# Fitting an antibody to a patchwork of charge and exposed backbone

How does a binder grip a surface where acidic and basic side chains lie among prolines, small hydrophobic patches and exposed backbone? Polar groups give up water when they are covered, so they need new partners, while nonpolar groups need a close fit. This is the problem posed by a site of mostly loops and strands on a glyoxalase-like domain-containing protein from Enterobacterales.

Target sequence: MSVTGIEKLEFGVDDLTHCARFMRDFGLAGDASGQRFTTLSGARVELNPIHSPDLPPAFEAGNTLRRMTWGVADRAALDALRPKLSRQPAFREIDGALECQDPNGMTLRVQVTQTSRGDAER

Starting antibody Fv: VH: DVQLVESGGGLVQPGGSLRLSCTVSGITSSNYPMTWVRQAPGKGLEYIGYIDGNGNTDYADSVKGRFTISKDTSKNTVYLQMNSLRAEDTAVYYCAREYSGIRGLALWGQGTLVTVSS VL: DIQMTQSPSTLSASVGDRVTITCQSSQNLDNNGYLSWYQQKPGKAPKLLIYWTNKLQSGVPSRFSGSGSGTEFTLTISSLQPDDFATYYCAGDYGTVRYTFGQGTKLEIK

Predicted starting complex, target first:
């Protein structure tokens, strides 16, 4: 049982339109909202208003990465991580995922890997 | 920018039913968890229940079996269905939520008054 | 299942005073617990002041601070201002999604 990779990166930005244009120029595929982007490998990038209640507290000032989401293969892999992550600052379990702060204060989320092509896009 | 607005409060007789709504406006996830908290006149805050992004719920013992929390993500609305109302359910009912990544109810609605009286 | 007990129930103080309000939980909150503080004025919704025991919520004046661990927690106001006369609540839990509130502390002008 192992970490499968990065599932999502969530940014807080003060100019969504400008940053969204940059992400498209960078080569990411955007969705209908203009705030959600996908790499060819399936990782997602989301842009949110910098003061959005959907973002965890900023570790640094300015337009920054606010949360990094990692995937694990299954529920058993997630359960195996829980004892280690529960010792970290700001630990919580929400919506079947684990969250905490890493040693630098960055918010880390771990969840069972989500199927991107079939179940979410119908 | 994001606001919570409760509605549906009013006067109801003991044994009656009432459905409260908590509507979310602004740029935010429609699936973010929501907490209901009430406050009887002159009294403290009391946790009522919770619904998460997957629809799982939790209820305080004082309301379990009588109250049901549900949501309609297409309408950005969370509901509190209150059945078998009693005089002690008279309170201002708030919906509230956390900012992501913290444990603290940072965002509150204005509250809606429910009065259970003959 | 957790109980939160605040003391005192009522506190009288003057502008400029330093005050402390204490919250005691029935269960040790270290590691998987959380503790937050709220201010409420008559006719208004509660306002979050402090989360995770000692983290100041955005927009809250720095004269508010929180401390504690285990089962004992304090909210301190270093120099009372007229705007601080209100009722204060702690809330917390261990390992769940609940918010168990203390009974409240009314801070009155002397």
């Amino acid at each position: 049982m192992s970490v499968t990779g990065i599932e999502k990166l969530e940014f807080g930005v003060d100019d969504l339109t400008h940053c969204a244009r940059f992400m498209r120029d960078f080569g990411l595929a955007g969705d209908a909202s203009g705030q959600r982007f996908t790499t060819l490998s399936g990782a997602r990038v989301e842009l949110n208003p910098i003061h959005s209640p959907d973002l965890p507290p900023a570790f640094e000032a300015g337009n920054t990465l606010r949360r990094m989401t990692w995937g694990v293969a299954d529920r058993a892999a997630l359960d195996a991580l829980r004892p280690k992550l529960s010792r970290q600052p700001a630990f919580r379990e929400i919506d079947g995922a684990l969250e905490c702060q890493d040693p630098n204060g960055m918010t880390l989320r771990v969840q069972v890997t989500q199927t991107s092509r079939g179940d979410a896009e119908r | 920018d994001v606001q919570l607005v409760e509605s549906g409060g009013g006067l109801v007789q003991p044994g009656g039913s009432l459905r409260l709504s908590c509507t979310v406006s602004g740029i935010t996830s429609s699936n973010y968890p929501m907490t209901w908290v009430r406050q009887a006149p002159g009294k403290g805050l009391e946790y009522i229940g919770y619904i998460d992004g997957n629809g799982n719920t939790d209820y305080a013992d004082s309301v379990k079996g009588r109250f049901t929390i549900s949501k309609d993500t297409s309408k950005n609305t969370v509901y509190l269905q209150m059945n078998s109302l009693r005089a002690e359910d008279t309170a201002v009912y708030y919906c509230a939520r956390e900012y992501s990544g913290i444990r603290g109810l940072a965002l509150w609605g204005q509250g809606t008054l429910v009065t259970v009286s003959s | 299942d957790i109980q939160m007990t605040q003391s005192p129930s009522t506190l009288s103080a003057s502008v400029g005073d330093r005050v402390t309000i204490t919250c005691q939980s029935s269960q040790n909150l270290d590691n998987n617990g959380y503790l937050s503080w709220y201010q409420q004025k008559p006719g208004k919704a509660p306002k979050l002041l402090i989360y995770w025991t000692n983290k100041l919520q955005s927009g809250v004046p720095s004269r508010f601070s929180g401390s504690g661990s285990g089962t004992e927690f304090t909210l301190t106001i270093s120099s009372l201002q007229p705007d601080d006369f209100a009722t204060y609540y702690c809330a917390g839990d261990y390992g769940t999604v609940r918010y168990t509130f203390g009974q409240g502390t009314k801070l009155e002008i002397k």

All structures and outcomes here are computed, not measured. Antibody residues carry H: or L: for the heavy or light chain, and target residues have no prefix. Numbering is sequential along each chain. Each round starts from the running best and is compared with it.

## Round 1

Q: What does H:P33A do in CDR-H1?

A: It ranks worse, so the starting design stays. The proline rests against I94, whereas the alanine variant cannot be placed reliably. The ring may supply both nonpolar contact and loop rigidity.

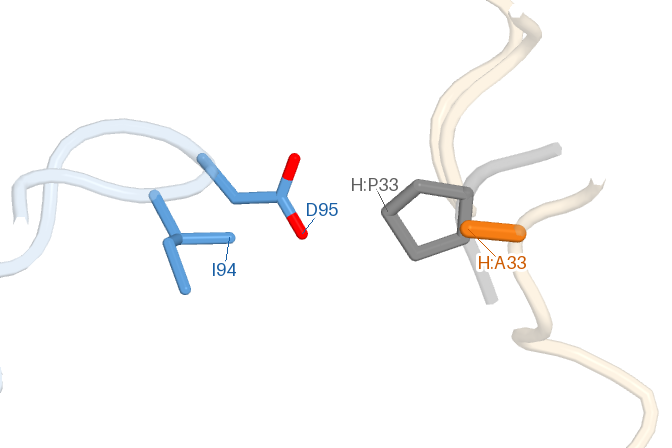
H:P33A near target I94 and D95, with the old side chain gray, the new one orange and target residues blue. The close-ups each come from a single predicted structure, whose polar contacts are dashed; the description keeps to bonds found in a majority of the models.

## Round 2

Q: How does H:I102M fare in CDR-H3?

A: It ranks better and becomes the running best. Both side chains touch P57. This position's backbone hydrogen bond to R92 disappears, as does packing between H:R97 and P53. In exchange, H:R103 bonds to the F91 backbone, and L:Y34 touches A90 and bonds to its backbone. Flexible methionine may let these neighbours settle differently.

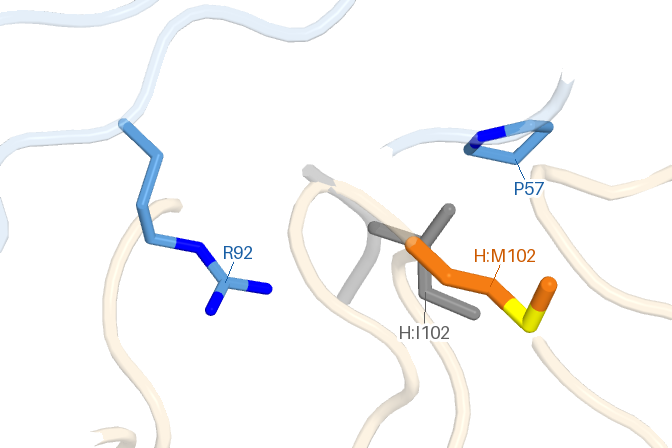
H:I102M with target P57 and R92.

## Round 3

Q: What follows from H:R103V + L:T96G, in CDR-H3 and CDR-L3?

A: The pair is predicted to be very damaging and is dropped. H:R103 lies against R92 and bonds to the F91 backbone, while L:T96 only grazes R92. Valine's side chain cannot hydrogen-bond, but the variant has no dependable pose, and neither substitution can be blamed alone.

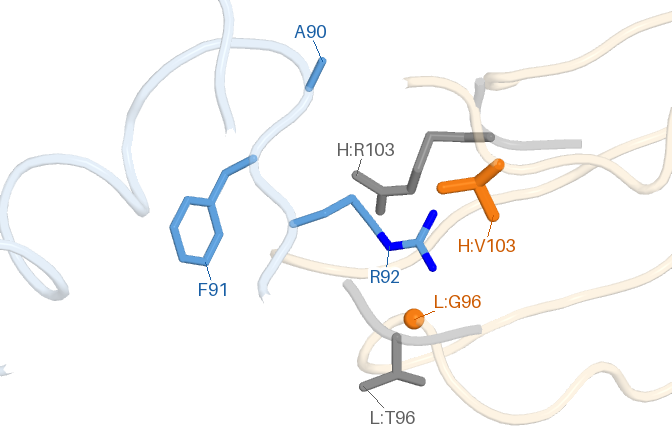
H:R103V + L:T96G with target A90, F91 and R92.

## Round 4

Q: What happens when H:S100E adds a charge to CDR-H3?

A: The design ranks far worse, and serine stays. Serine nestles against D54 and L55, hydrogen-bonding to R67 and, backbone to backbone, to P53. The variant's placement is uncertain, but glutamate is plausibly too long, and D54 may repel it.

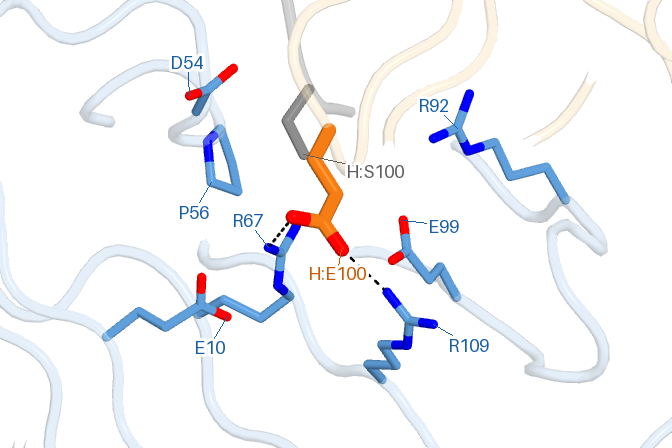
H:S100E with target residues including D54, P56 and R67.

## Round 5

Q: And H:G53Q + H:S100Q, in CDR-H2 and CDR-H3?

A: These are expected to hurt greatly and are discarded. No reliable arrangement emerges. The H:G53 backbone bonds to D95, a contact that an added side chain might disturb. Neutral glutamine at H:100 hints that size matters there, though the paired substitution prevents a firm conclusion.

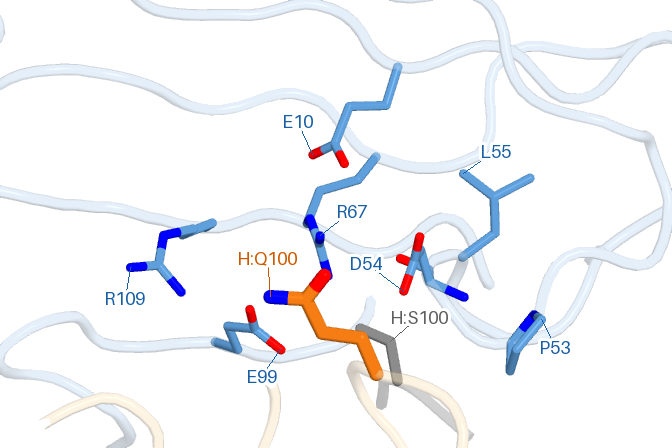
H:S100Q with target residues including P53, D54, L55 and R67.

## Round 6

Q: How does CDR-L3 respond to L:T96S + L:Y99W?

A: The variant ranks far worse and is set aside. Both original residues merely brush R92, and the new complex cannot be modelled with confidence. Such faint contacts do not explain the loss.

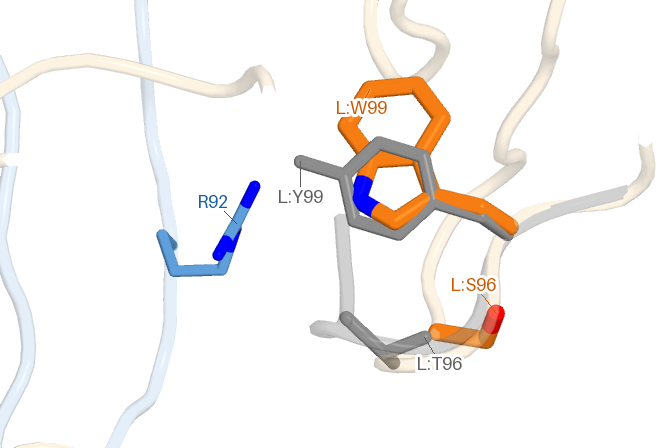
L:T96S + L:Y99W laid onto the earlier design's pose, beside target R92.

## Round 7

Q: What comes of H:D52E + L:V97I, in CDR-H2 and CDR-L3?

A: The pair is predicted to be advantageous and joins the running best. H:E52 remains near the like-charged D95, but now reaches I94 and bonds to the D95 backbone. L:I97 touches R92, where valine touches I94. H:N54 gains a bond to D95, and H:I27 and H:R97 meet P49 and P53 respectively. Extra reach may help, but the credit cannot be divided.

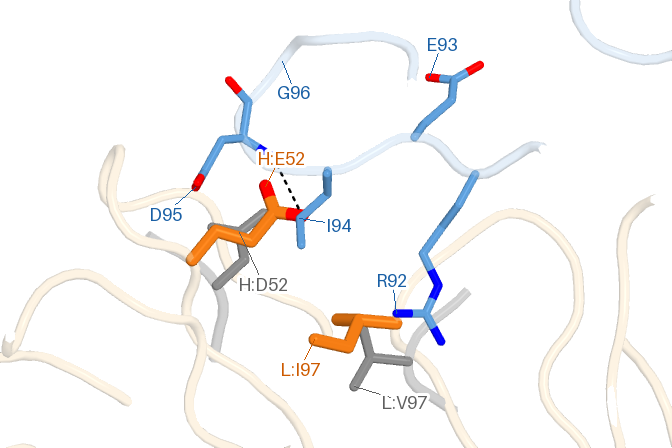
H:D52E + L:V97I with target R92 through G96.

## Round 8

Q: What if H:M102I returns isoleucine to CDR-H3?

A: It ranks far worse, so methionine remains. The P57 contact persists and the backbone bond to R92 returns, but H:R103 and L:Y34 lose their hold on A90. As in round 2, this position seems to act through its neighbours.

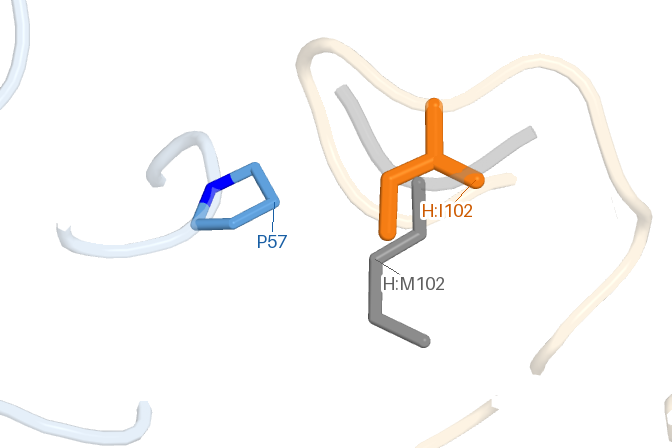
H:M102I beside target P57.

## Round 9

Q: What does a larger ring, H:Y99W, do in CDR-H3?

A: It is predicted to be tolerated, ranking about the same, and is not adopted. Tryptophan keeps tyrosine's contact with P53 and adds S52, apparently to little benefit.

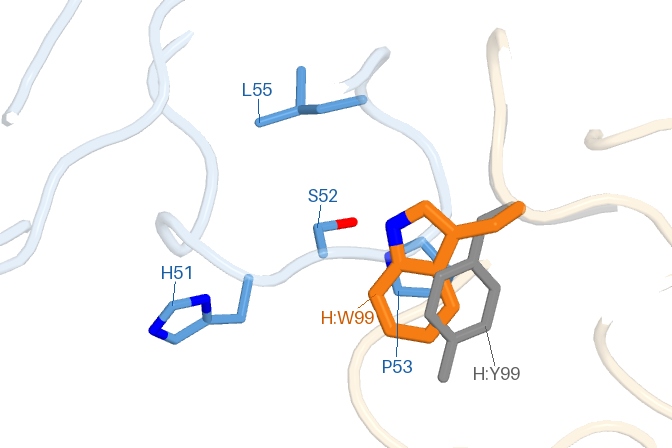
H:Y99W with target H51, S52, P53 and L55.

## Round 10

Q: Where do the reversions H:E52D + H:M102I leave the design?

A: It ranks far worse, and neither is kept. Shorter aspartate loses the packing on I94 and D95 and the backbone bond, yet stays near D95's charge. The A90 contacts vanish as in round 8. Since H:M102I alone is very damaging, aspartate's share is unclear.

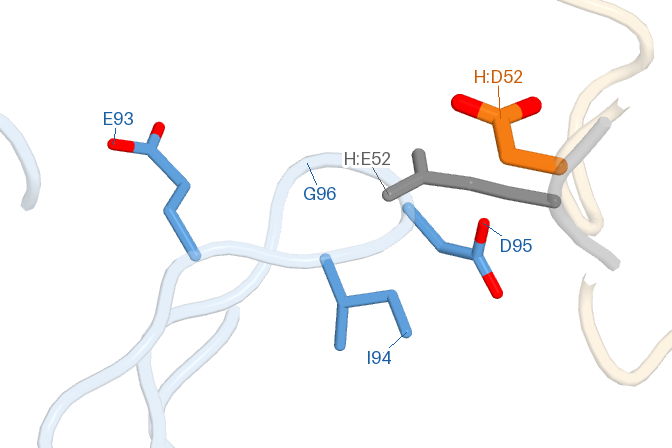
H:E52D with target E93, I94, D95 and G96.

## Round 11

Q: What about H:E52D + L:D93L, in CDR-H2 and CDR-L3?

A: This combination is expected to hurt badly, and the running best stands. Leucine cannot replace the salt bridge from L:D93 to R92, and aspartate has less reach toward I94. Either could contribute, and no trustworthy pose is available to inspect.

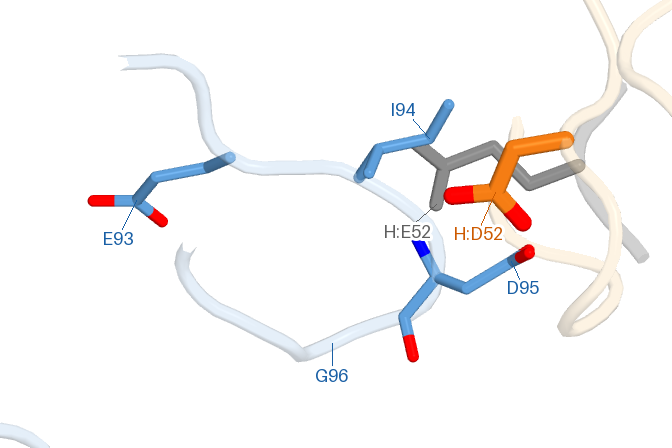
H:E52D laid onto the earlier design's pose, with target E93 through G96.

## Round 12

Q: How does L:Y99R fare in CDR-L3?

A: It ranks about level, and tyrosine stays. A marginal contact with R92 becomes a close approach of positive charges, while H:Y32 gains contact with I94. These effects may offset each other.

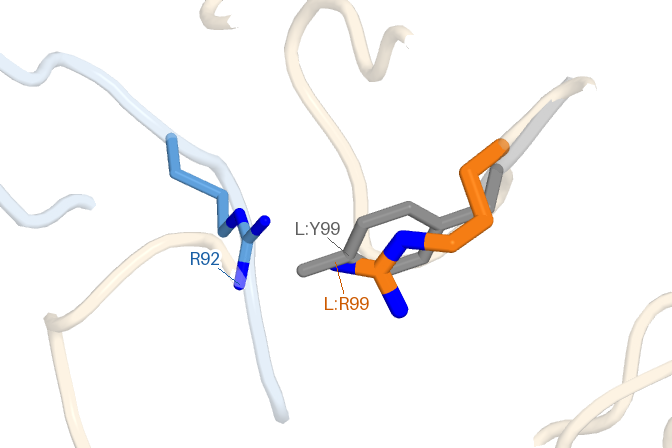
L:Y99R beside target R92.

## Round 13

Q: What results from H:M102I + H:R103Q, side by side in CDR-H3?

A: The design ranks better and becomes the running best. H:I102 still touches P57. Glutamine keeps arginine's contact with R92 without the repulsion, rests against A90, and bonds to the backbone of F91 as well as A90. In CDR-H1, H:S30 takes over bonding to D54 from H:T28 and H:S29, H:I27 shifts from P49 to P53, and H:Y32 meets I94. Because H:M102I alone hurts in round 8, glutamine appears responsible for the gain.

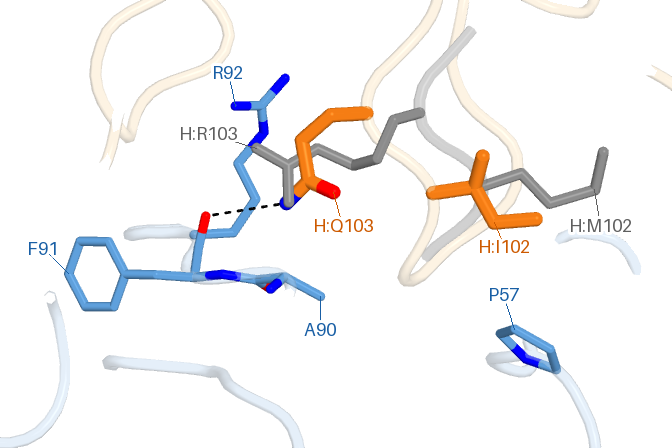
H:M102I + H:R103Q with target P57, A90, F91 and R92.

## Round 14

Q: What is the effect of H:P33V in CDR-H1?

A: It is predicted to be damaging, so proline remains. Valine still touches I94 and H:S29 meets D54, but the newly gained contacts of H:I27, H:S30 and H:Y32 disappear. Together with round 1, this suggests that proline shapes the loop.

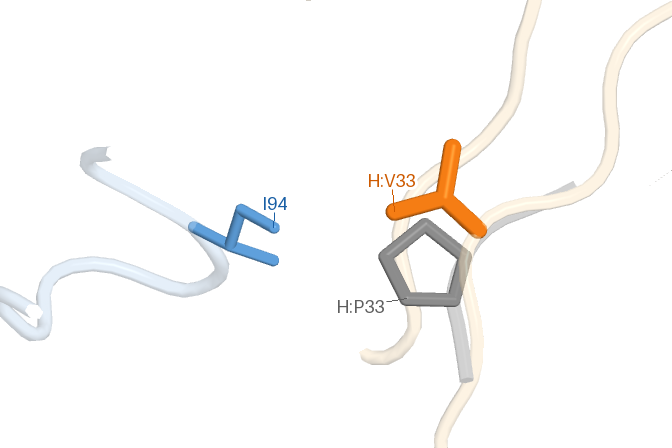
H:P33V beside target I94.

## Round 15

Q: How does CDR-H3 take H:E98S + H:Q103V?

A: The pair ranks far worse and is dropped. Serine gives up glutamate's salt bridge to R92 and only skims P53. Valine touches R92 but loses the bonds to A90 and F91, and CDR-H1 contacts shift too. Both polar losses may matter.

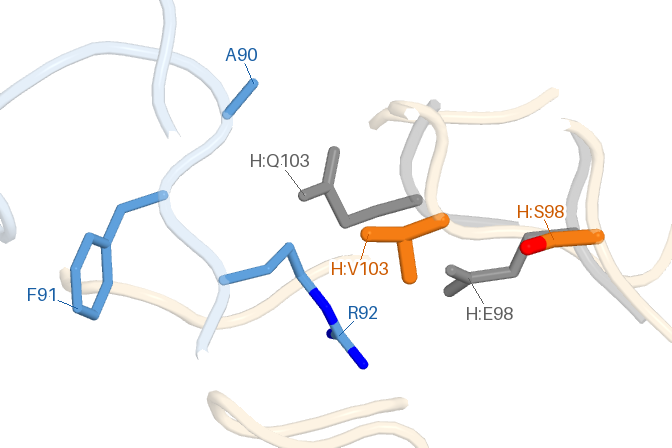
H:E98S + H:Q103V with target A90, F91 and R92.

## Round 16

Q: What does an aromatic substitution, H:Q103F, bring to CDR-H3?

A: It ranks worse and is not kept. Phenylalanine covers A90, F91 and R92 without bonding to their backbone, while H:I27 and H:L107 lose contact with P53. Packing seems an incomplete replacement for the amide's hydrogen bonds.

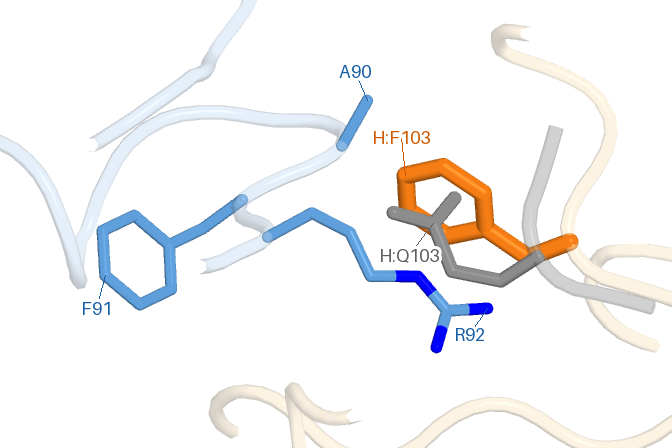
H:Q103F with target A90, F91 and R92.

## Round 17

Q: And an acid at that position, H:Q103D?

A: It is expected to hurt severely, so glutamine stays. No convincing pose emerges. Aspartate might attract R92, but it is shorter and cannot donate hydrogen bonds to backbone carbonyls, which is probably glutamine's role at A90 and F91.

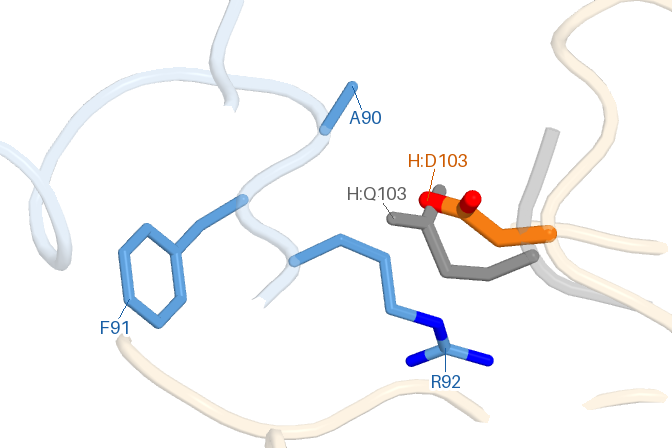
H:Q103D laid onto the earlier design's pose, with target A90, F91 and R92.

## What this target wants

The overall best comes from round 13 and ranks far better than the start. It carries H:D52E + H:R103Q + L:V97I, with H:102 back at its original isoleucine.

Final design: VH: DVQLVESGGGLVQPGGSLRLSCTVSGITSSNYPMTWVRQAPGKGLEYIGYIEGNGNTDYADSVKGRFTISKDTSKNTVYLQMNSLRAEDTAVYYCAREYSGIQGLALWGQGTLVTVSS VL: DIQMTQSPSTLSASVGDRVTITCQSSQNLDNNGYLSWYQQKPGKAPKLLIYWTNKLQSGVPSRFSGSGSGTEFTLTISSLQPDDFATYYCAGDYGTIRYTFGQGTKLEIK

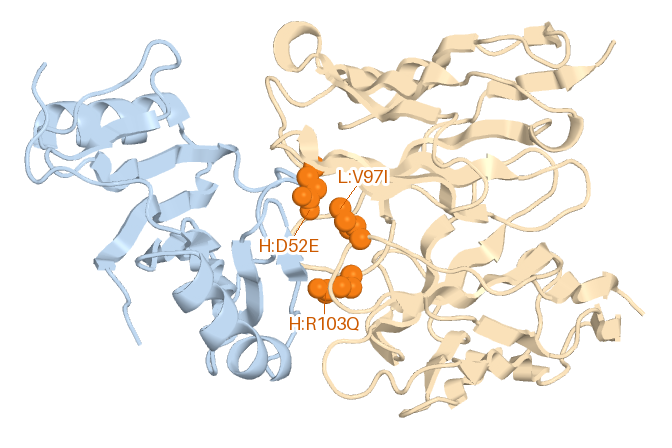
The final complex, with the target pale blue, the binder pale orange and side chains that differ from the start as orange spheres.

The predictions favor a neutral hydrogen-bond donor at H:103, where glutamine joins L:Y34 in binding the backbone of A90 and F91. Arginine, phenylalanine and aspartate all do less well. At H:102, they favor methionine over isoleucine against P57 when arginine is next door; methionine beside glutamine is untested.

The favored design gives R92 two acidic partners, H:E98 and L:D93, with L:I97 alongside, and reaches I94 and D95 through H:E52, H:G53 and H:N54. Support for these choices comes only from modelled contacts and paired substitutions. At the loop around P53 and D54, H:R97 supplies a salt bridge and small, polar H:S100 fits closely, while proline is preferred at H:33 against I94.

The predictions argue against lengthening H:S100, replacing H:P33, stripping R92 of its acidic partners, or trading the hydrogen bonds of H:Q103 for nonpolar bulk.